Side-chain replacements in a minibinder against an archaeal flavodoxin-like protein

The target is a flavodoxin-like domain-containing protein from Archaea.

Target sequence: MQLCKKFGRGRLKMNGIIVYGTHFGATKGTAEEIAKILRDNDFDVKLVNVQEEKVKDISEYELVIVGSSLANCKWNRPAEDFVKKFHKEFEHKKLALFVSSVKTIAEREANMEEIANIRKIAFDDKIAKFNLKPIKMGLFGGILDYNKMGFFTRKAMEVAFISRLQNNGFKEAEPGVYDLRDWDEIRSWARELAKKTRD

Starting minibinder sequence: SEVEEVKAFVVMVHNEDSIKQLLVLYGKFAEEFKAQGTEESAEDAKVSERFYAALEVALENKQNGGTDDELREKFAQM

A model of the two together, with the target as the first chain:
């Protein structure tokens, strides 16, 4: 079956897959919005939560997008396992990565060292580990849900982030939950990815 | 494990006062769990002691002007 077919300007369909893993749900919502933007730009996109469905084969996809939350400086394990399984095949495809993180807090504080560290953990270390060549990388805000943390982790996160969140004008979306996403940034990134994939 | 999760988190903490607050807190948890005297609470005390040890390394690294990469290396040796 055709993966890509050209019928004059603007009618070319591209087959893509978005594979994501999430700790607190932010990466799901981000992946859904990216899929929506890509579909509006004539992509045929499959969206897979890798925690719920195993991907056995990616041969039919021209664009592979891997999304992960970043909890405790680690990717979601099933999302990383997907990369480990398929990284050799990515060499023959267009690859994009995105990560949900606490980046937005550091941005409001102009903390460039913290942003650089988050970027290193989210992308540079994975690129080096798996010899990845992504065409685009998106470092986004995620969700902090204190209600889903273990006892010791919650105490550490409360000490480290509660005053920072409050002092920088973040408001709870619901008790114990902070939404750090910038949807204009996410949408702009997705539109740019659509353009880059066709180049 | 939560211990590995906190180690990764502690690398991102750039505030010495936060590290000190966490040391006090996890030290208290270790003592409180030991005082309960059950097998379950003894395990929680051990978990709290592992957090405490990681935070001690982080505090020393911060006080000596160490970088985050140096802290990660120290954690990898633990």
């Amino acid at each position: 079956m055709q993966l890509c077919k050209k019928f004059g300007r603007g009618r070319l369909k591209m087959n893509g897959i978005i594979v994501y893993g999430t700790h607190f749900g932010a990466t799901k919502g981000t992946a859904e919005e990216i899929a929506k933007i890509l579909r509006d730009n004539d992509f045929d996109v499959k969206l897979v939560n890798v925690q719920e469905e195993k991907v056995k084969d990616i041969s039919e996809y021209e664009l592979v997008i891997v999304g992960s939350s970043l909890a405790n400086c680690k990717w979601n394990r099933p999302a990383e396992d997907f990369v480990k399984k398929f990284h050799k095949e990515f060499e023959h495809k267009k690859l994009a990565l995105f990560v949900s993180s606490v980046k937005t807090i550091a941005e409001r504080e102009a903390n460039m060292e913290e942003i650089a560290n988050i970027r290193k953990i989210a992308f540079d270390d994975k690129i080096a580990k798996f010899n990845l060549k992504p065409i685009k990388m998106g470092l986004f805000g995620g969700i902090l849900d204190y209600n889903k943390m273990g006892f010791f982790t919650r105490k550490a996160m409360e000490v480290a982030f509660i005053s920072r969140l409050q002092n920088n004008g973040f408001k709870e979306a619901e008790p114990g939950v902070y939404d750090l996403r910038d949807w204009d940034e996410i949408r702009s990134w997705a539109r740019e990815l659509a353009k880059k994939t066709r180049d | 494990s939560e211990v590995e999760e906190v180690k990764a988190f502690v690398v991102m903490v750039h505030n010495e006062d936060s590290i000190k607050q966490l040391l006090v807190l996890y030290g208290k948890f270790a003592e409180e769990f030991k005082a309960q005297g059950t097998e379950e609470s003894a395990e929680d005390a051990k978990v709290s002691e592992r957090f405490y040890a990681a935070l001690e390394v982080a505090l020393e690294n911060k006080q000596n002007g160490g970088t985050d990469d140096e802290l990660r290396e120290k954690f990898a040796q633990m």

All structures and binding outcomes here are computed predictions, not experimental measurements.

The Y26I variant looks like a worse binder in the prediction than the starting design, which remains the current lead. In binder helix 2, Y26 rests against target F152 and hydrogen-bonds to the backbone of target F152 and A156. Isoleucine has neither the ring nor the hydroxyl, a plausible cause, though the variant cannot be placed reliably on the target.

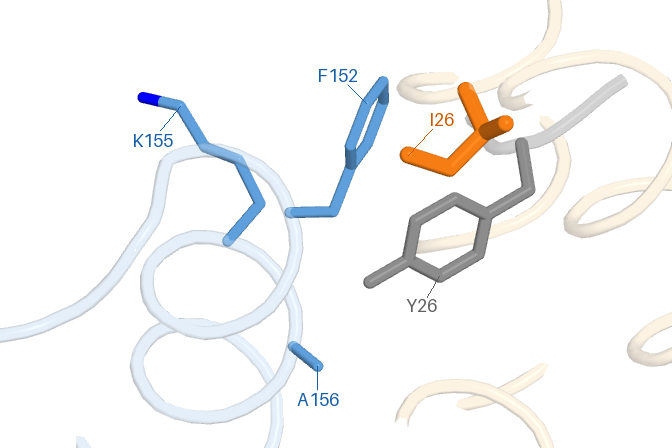
Y26I beside target F152, K155 and A156, with the old side chain gray, the new one orange and target residues blue. Only one of the repeated predictions is pictured each time, with dashes for its possible hydrogen bonds; some don't hold up in repeat predictions, and the text doesn't count them.

Following F9I, the complex shows improved predicted binding. In binder helix 1, F9 lies against target A156, M157 and A160. I9 keeps A156 and M157, while binder V6 gains target F152 and A156, binder V13 reaches target A160, and binder S48 leaves F152. The smaller hydrophobic side chain may let the helix settle more closely. F9I is carried forward.

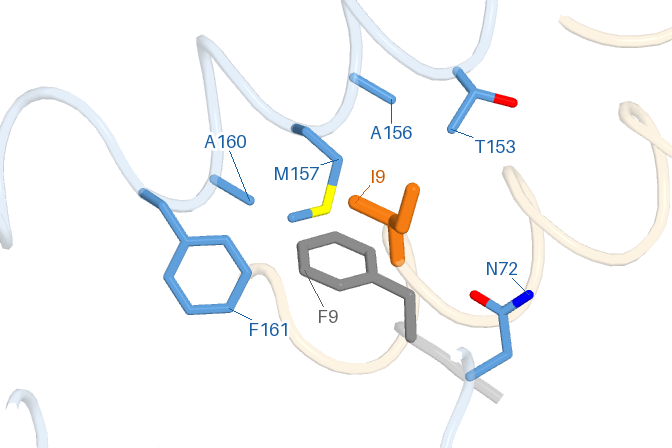
F9I with target A156, M157, A160 and F161.

Judged against the current lead, the V47I variant's predicted hold is neither firmer nor looser. Both side chains reach from binder helix 3 to target F152, so the extra carbon seems to add little. V47 stays.

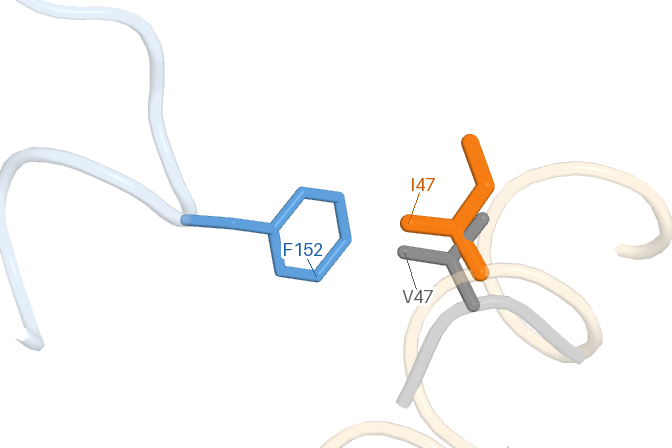
V47I beside target F152.

The variant combining M12R and L22R ranks far lower for predicted binding than the current lead. Binder M12 in helix 1 touches target F161, and binder L22 in helix 2 touches target V159. Charged arginines probably suit these nonpolar surfaces poorly, but the variant's placement is uncertain and neither replacement can be blamed alone. Both are dropped.

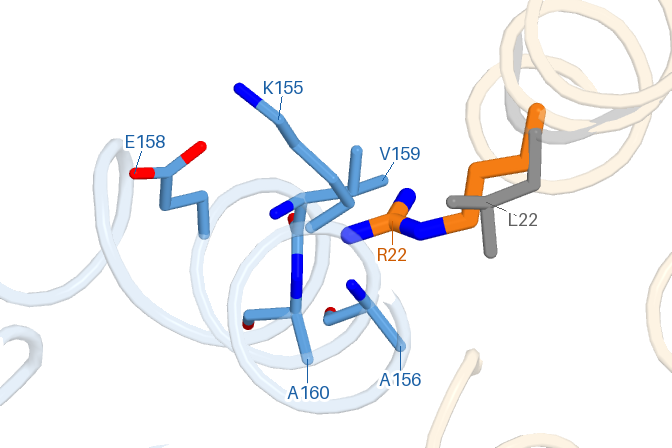
L22R, with the variant laid onto the earlier design's pose, near target A156, E158 and V159.

For binding to the target, E5L is predicted to be harmful. E5, in binder helix 1, touches target loop residue N72 and hydrogen-bonds to target T153. Leucine still touches N72 but cannot make that bond, which likely explains the loss. E5 stays.

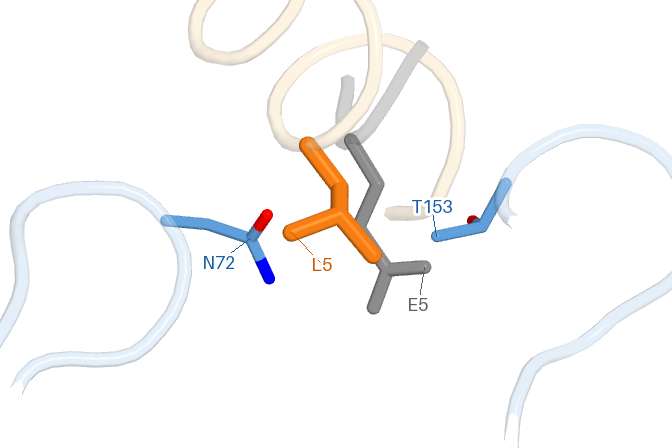
E5L with target N72 and T153.

The binder bearing D68A is expected to engage the target more tightly than the current lead does. D68, in binder helix 4, has no lasting target contact, and alanine only grazes target N117. Elsewhere, binder E5 gains a hydrogen bond to target N72, and binder A8 and M12 reach target C73 and V102, respectively, while binder V6, I9 and V13 give up some contact. The benefit may come from this resettling of helix 1. D68A is carried forward.

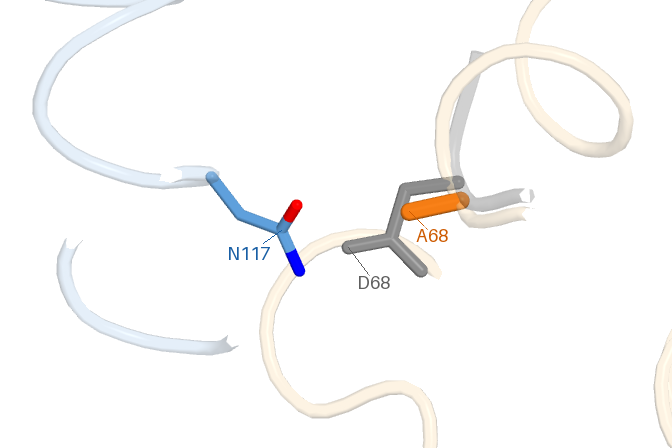
D68A near target N117, with the old binder laid onto the new pose.

The R72E variant looks like a worse binder than the current lead when modelled. R72, in binder helix 4, sits near the similarly charged target K120, yet glutamate finds no stable partner there. The helix 1 contacts gained with D68A disappear, while binder I9 and V13 regain target A156 and A160. Local charge does not explain the result, though the wider shift might. R72 stays.

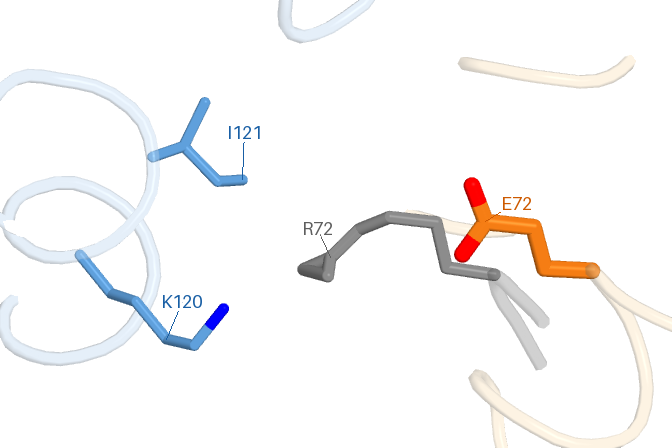
R72E with target K120 and I121.

Following S18I and D69H together, the complex shows improved computed binding. In binder helix 2, S18 only brushes target V159 and A160, whereas isoleucine sets a nonpolar side chain against A160. In binder helix 4, histidine touches target K120 as aspartate does. Binder I9 also regains target A156, and binder R72 moves from near target K120 onto I121. This variant alone cannot divide the credit, and both replacements are carried forward.

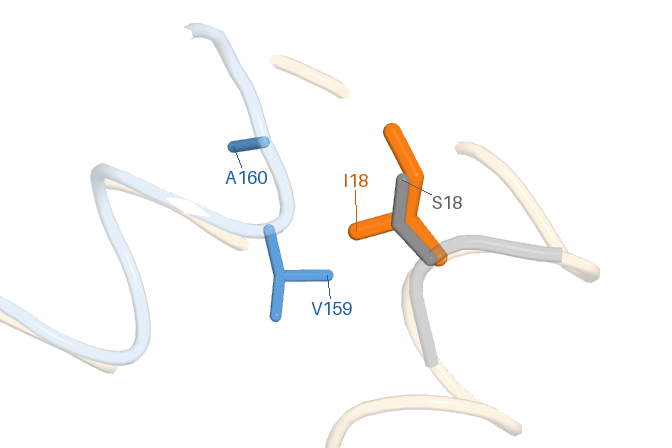
S18I beside target V159 and A160.

Compared with the current lead, the E2Q variant's modelled hold is neither firmer nor looser. At the start of binder helix 1, both side chains touch target G150 and F152 and hydrogen-bond to the backbone of target F151, F152 and T153. Glutamine loses a further bond to T153, suggesting that the backbone bonds matter more than that bond or the charge. E2 stays.

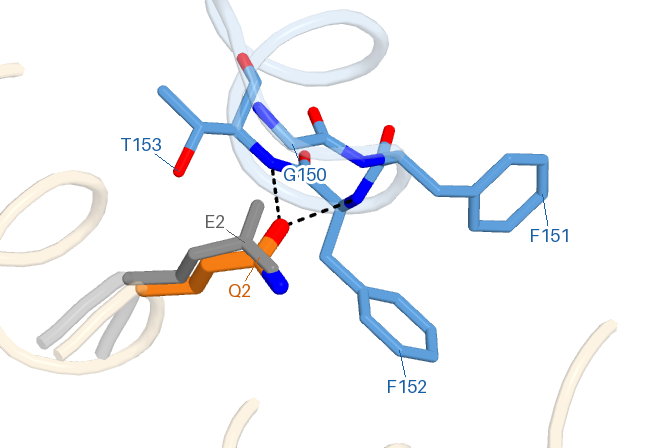
E2Q with target G150, F151, F152 and T153.

The variant with M12L and H69D ranks about equally with the current lead for predicted binding. Binder L12 preserves methionine's contacts with target V102 and I118 and its backbone hydrogen bond to target N117, and adds target E114. Binder D69 forms a salt bridge with target K120. The additions bring no net gain, and neither replacement is kept.

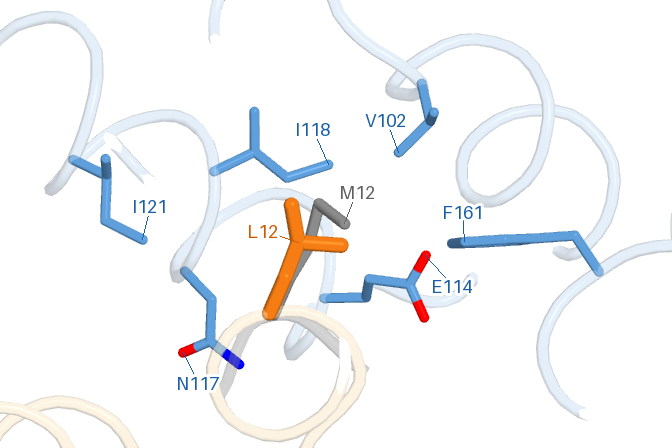
M12L among target V102, E114, N117 and I118.

For predicted binding, H69D alone is inconsequential. Aspartate keeps the contact with target K120 and adds a salt bridge, perhaps offset by the cost of shedding water from both charges. This points to S18I as the source of the earlier paired gain, and suggests that M12L is itself about neutral. The current lead keeps H69.

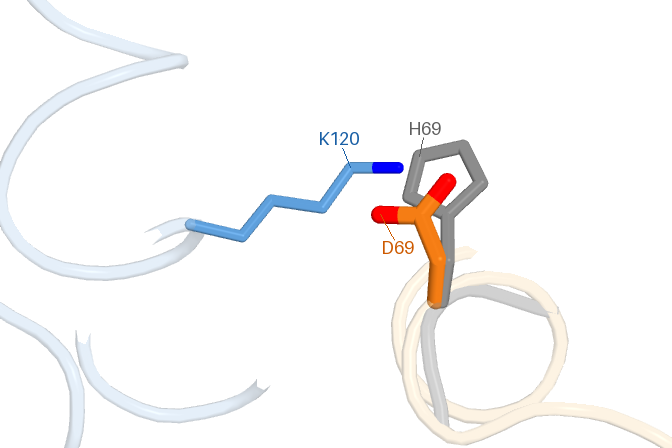
H69D beside target K120.

The binder bearing A8R is predicted to engage the target less tightly than the current lead does. A8, in binder helix 1, fits against target N72 and C73. Arginine hydrogen-bonds to the N72 backbone and touches C73, but also meets the positively charged target K74, and binder I9 and R72 lose target A156 and I121. Repulsion and bulk may outweigh the new bond. A8 stays.

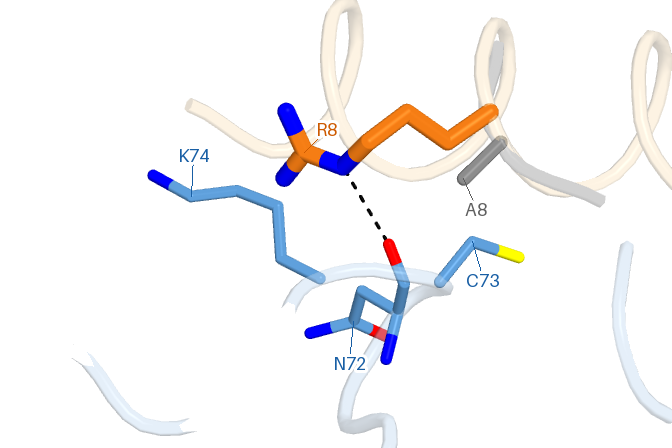
A8R with target N72, C73 and K74.

V47I, now made in the current lead, looks like neither a better nor a worse binder in the prediction. Isoleucine again simply takes over valine's contact with target F152, and V47 stays.

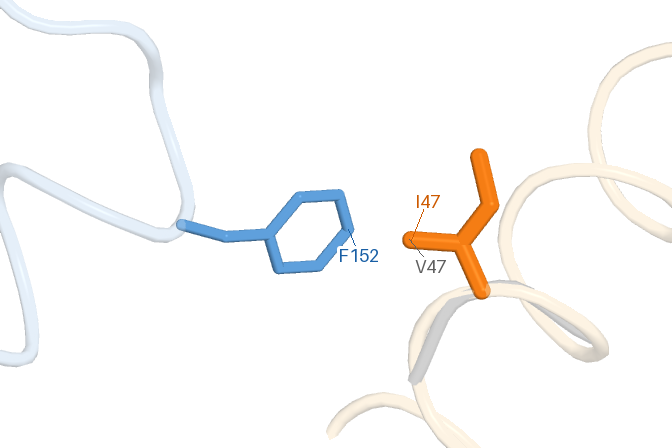
V47I next to target F152.

Following S1N and M12N, the complex shows greatly impaired predicted binding. Binder S1, at the chain's tip, only skims target N72, and N1 makes no lasting contact. Binder N12 touches target C73 in place of V102, I118 and N117, while binder A8 and V13 lose target C73 and F161. Losing the hydrophobic side chain at position 12 is the likelier cause, though it is not tested alone. Both replacements are dropped.

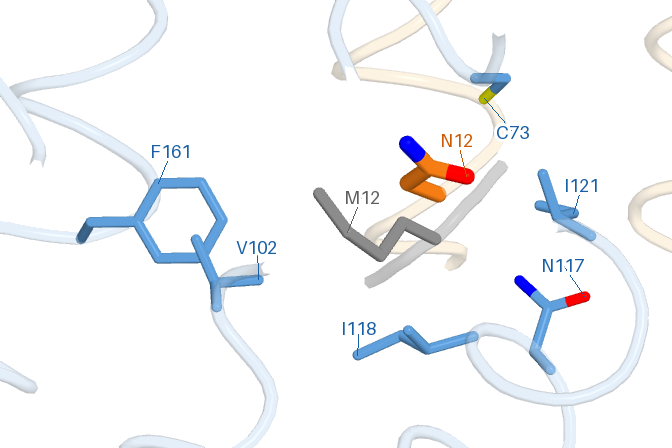
M12N among target C73, V102, N117 and I118.

Judged against the current lead, the variant with E2H and Y26G has a looser predicted hold. Binder H2 touches target F152 but loses glutamate's hydrogen bonds. Binder G26 gives up tyrosine's packing and hydrogen bond at F152, and binder V6 leaves target A156. Either replacement could be responsible, and neither is kept.

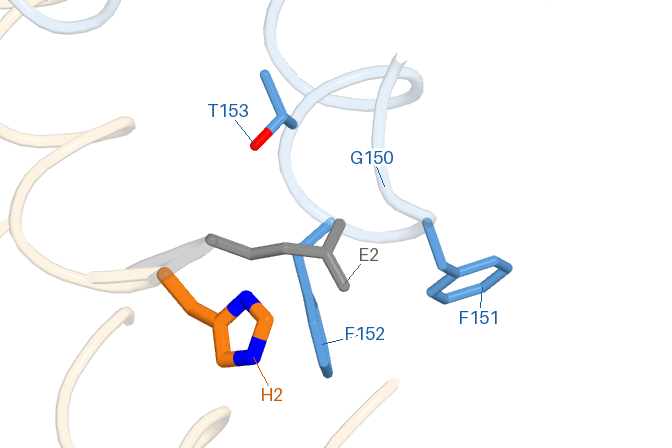
E2H with target G150, F151, F152 and T153.

For binding to the target, F51I with H69D is predicted to be beneficial. In binder helix 3, I51 keeps phenylalanine's contact with target F152. Binder D69 forms its salt bridge with target K120, though it lies near the similarly charged target D125. Binder V11 and F33 reach target C73 and F151, and binder Y26 bonds to the target A156 backbone, while the links from binder E5 and R72 to target N72 and I121 lapse. Since H69D alone is neutral, F51I probably drives the gain, perhaps by giving its neighbors room to settle. Both replacements are kept.

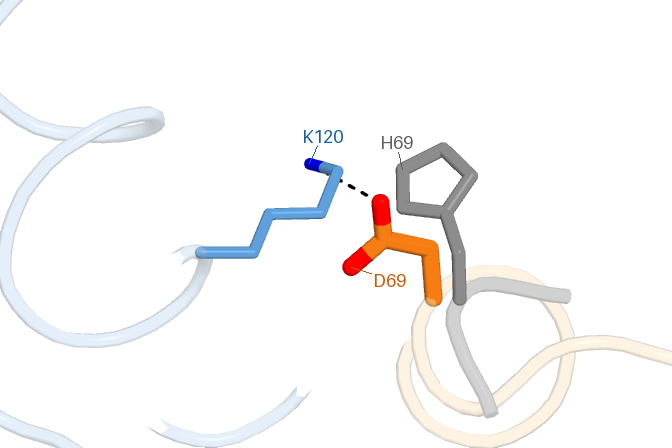
H69D next to target K120.

This last variant is the best overall, with far better predicted binding than the start and a confidently modelled interface. It carries F9I, S18I, F51I and D68A, with position 69 back at its original aspartate.

Final sequence: SEVEEVKAIVVMVHNEDIIKQLLVLYGKFAEEFKAQGTEESAEDAKVSERIYAALEVALENKQNGGTADELREKFAQM

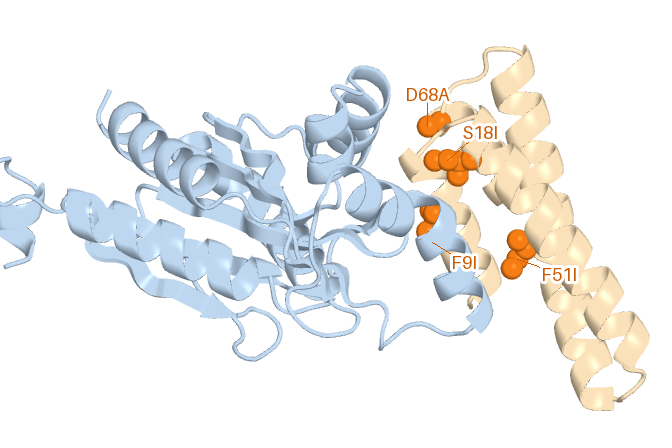
The whole final complex, with the target pale blue, the binder pale orange and side chains that differ from the start as orange spheres.

The predictions favor a binder that covers the target's helical stretch from F151 to F161 with nonpolar side chains of suitable size. Binder Y26, F33, V47 and I51 surround target F152, while binder I9, V13, I18 and L22 cover the surface from target A156 to F161. Isoleucine is preferred to phenylalanine at binder position 9 and probably 51, and apparently to serine at 18. Valine and isoleucine serve equally at 47. Position 12, facing target I118, appears to need a hydrophobic residue such as methionine or leucine.

They also favor hydrogen bonds around target F152 and T153, supplied by glutamate or glutamine at binder position 2, glutamate at 5 and tyrosine at 26. Alanine suits binder positions 8 and 68, and 69 accepts aspartate or histidine. Arginine is preferred at 72, where it ends up paired with target D125. The changes to avoid are those that remove these hydrogen-bonding groups, reverse the charge at 72 or bring a bulky positive residue near target K74, and probably those that put a charged or polar residue at binder position 12 or a charge at 22.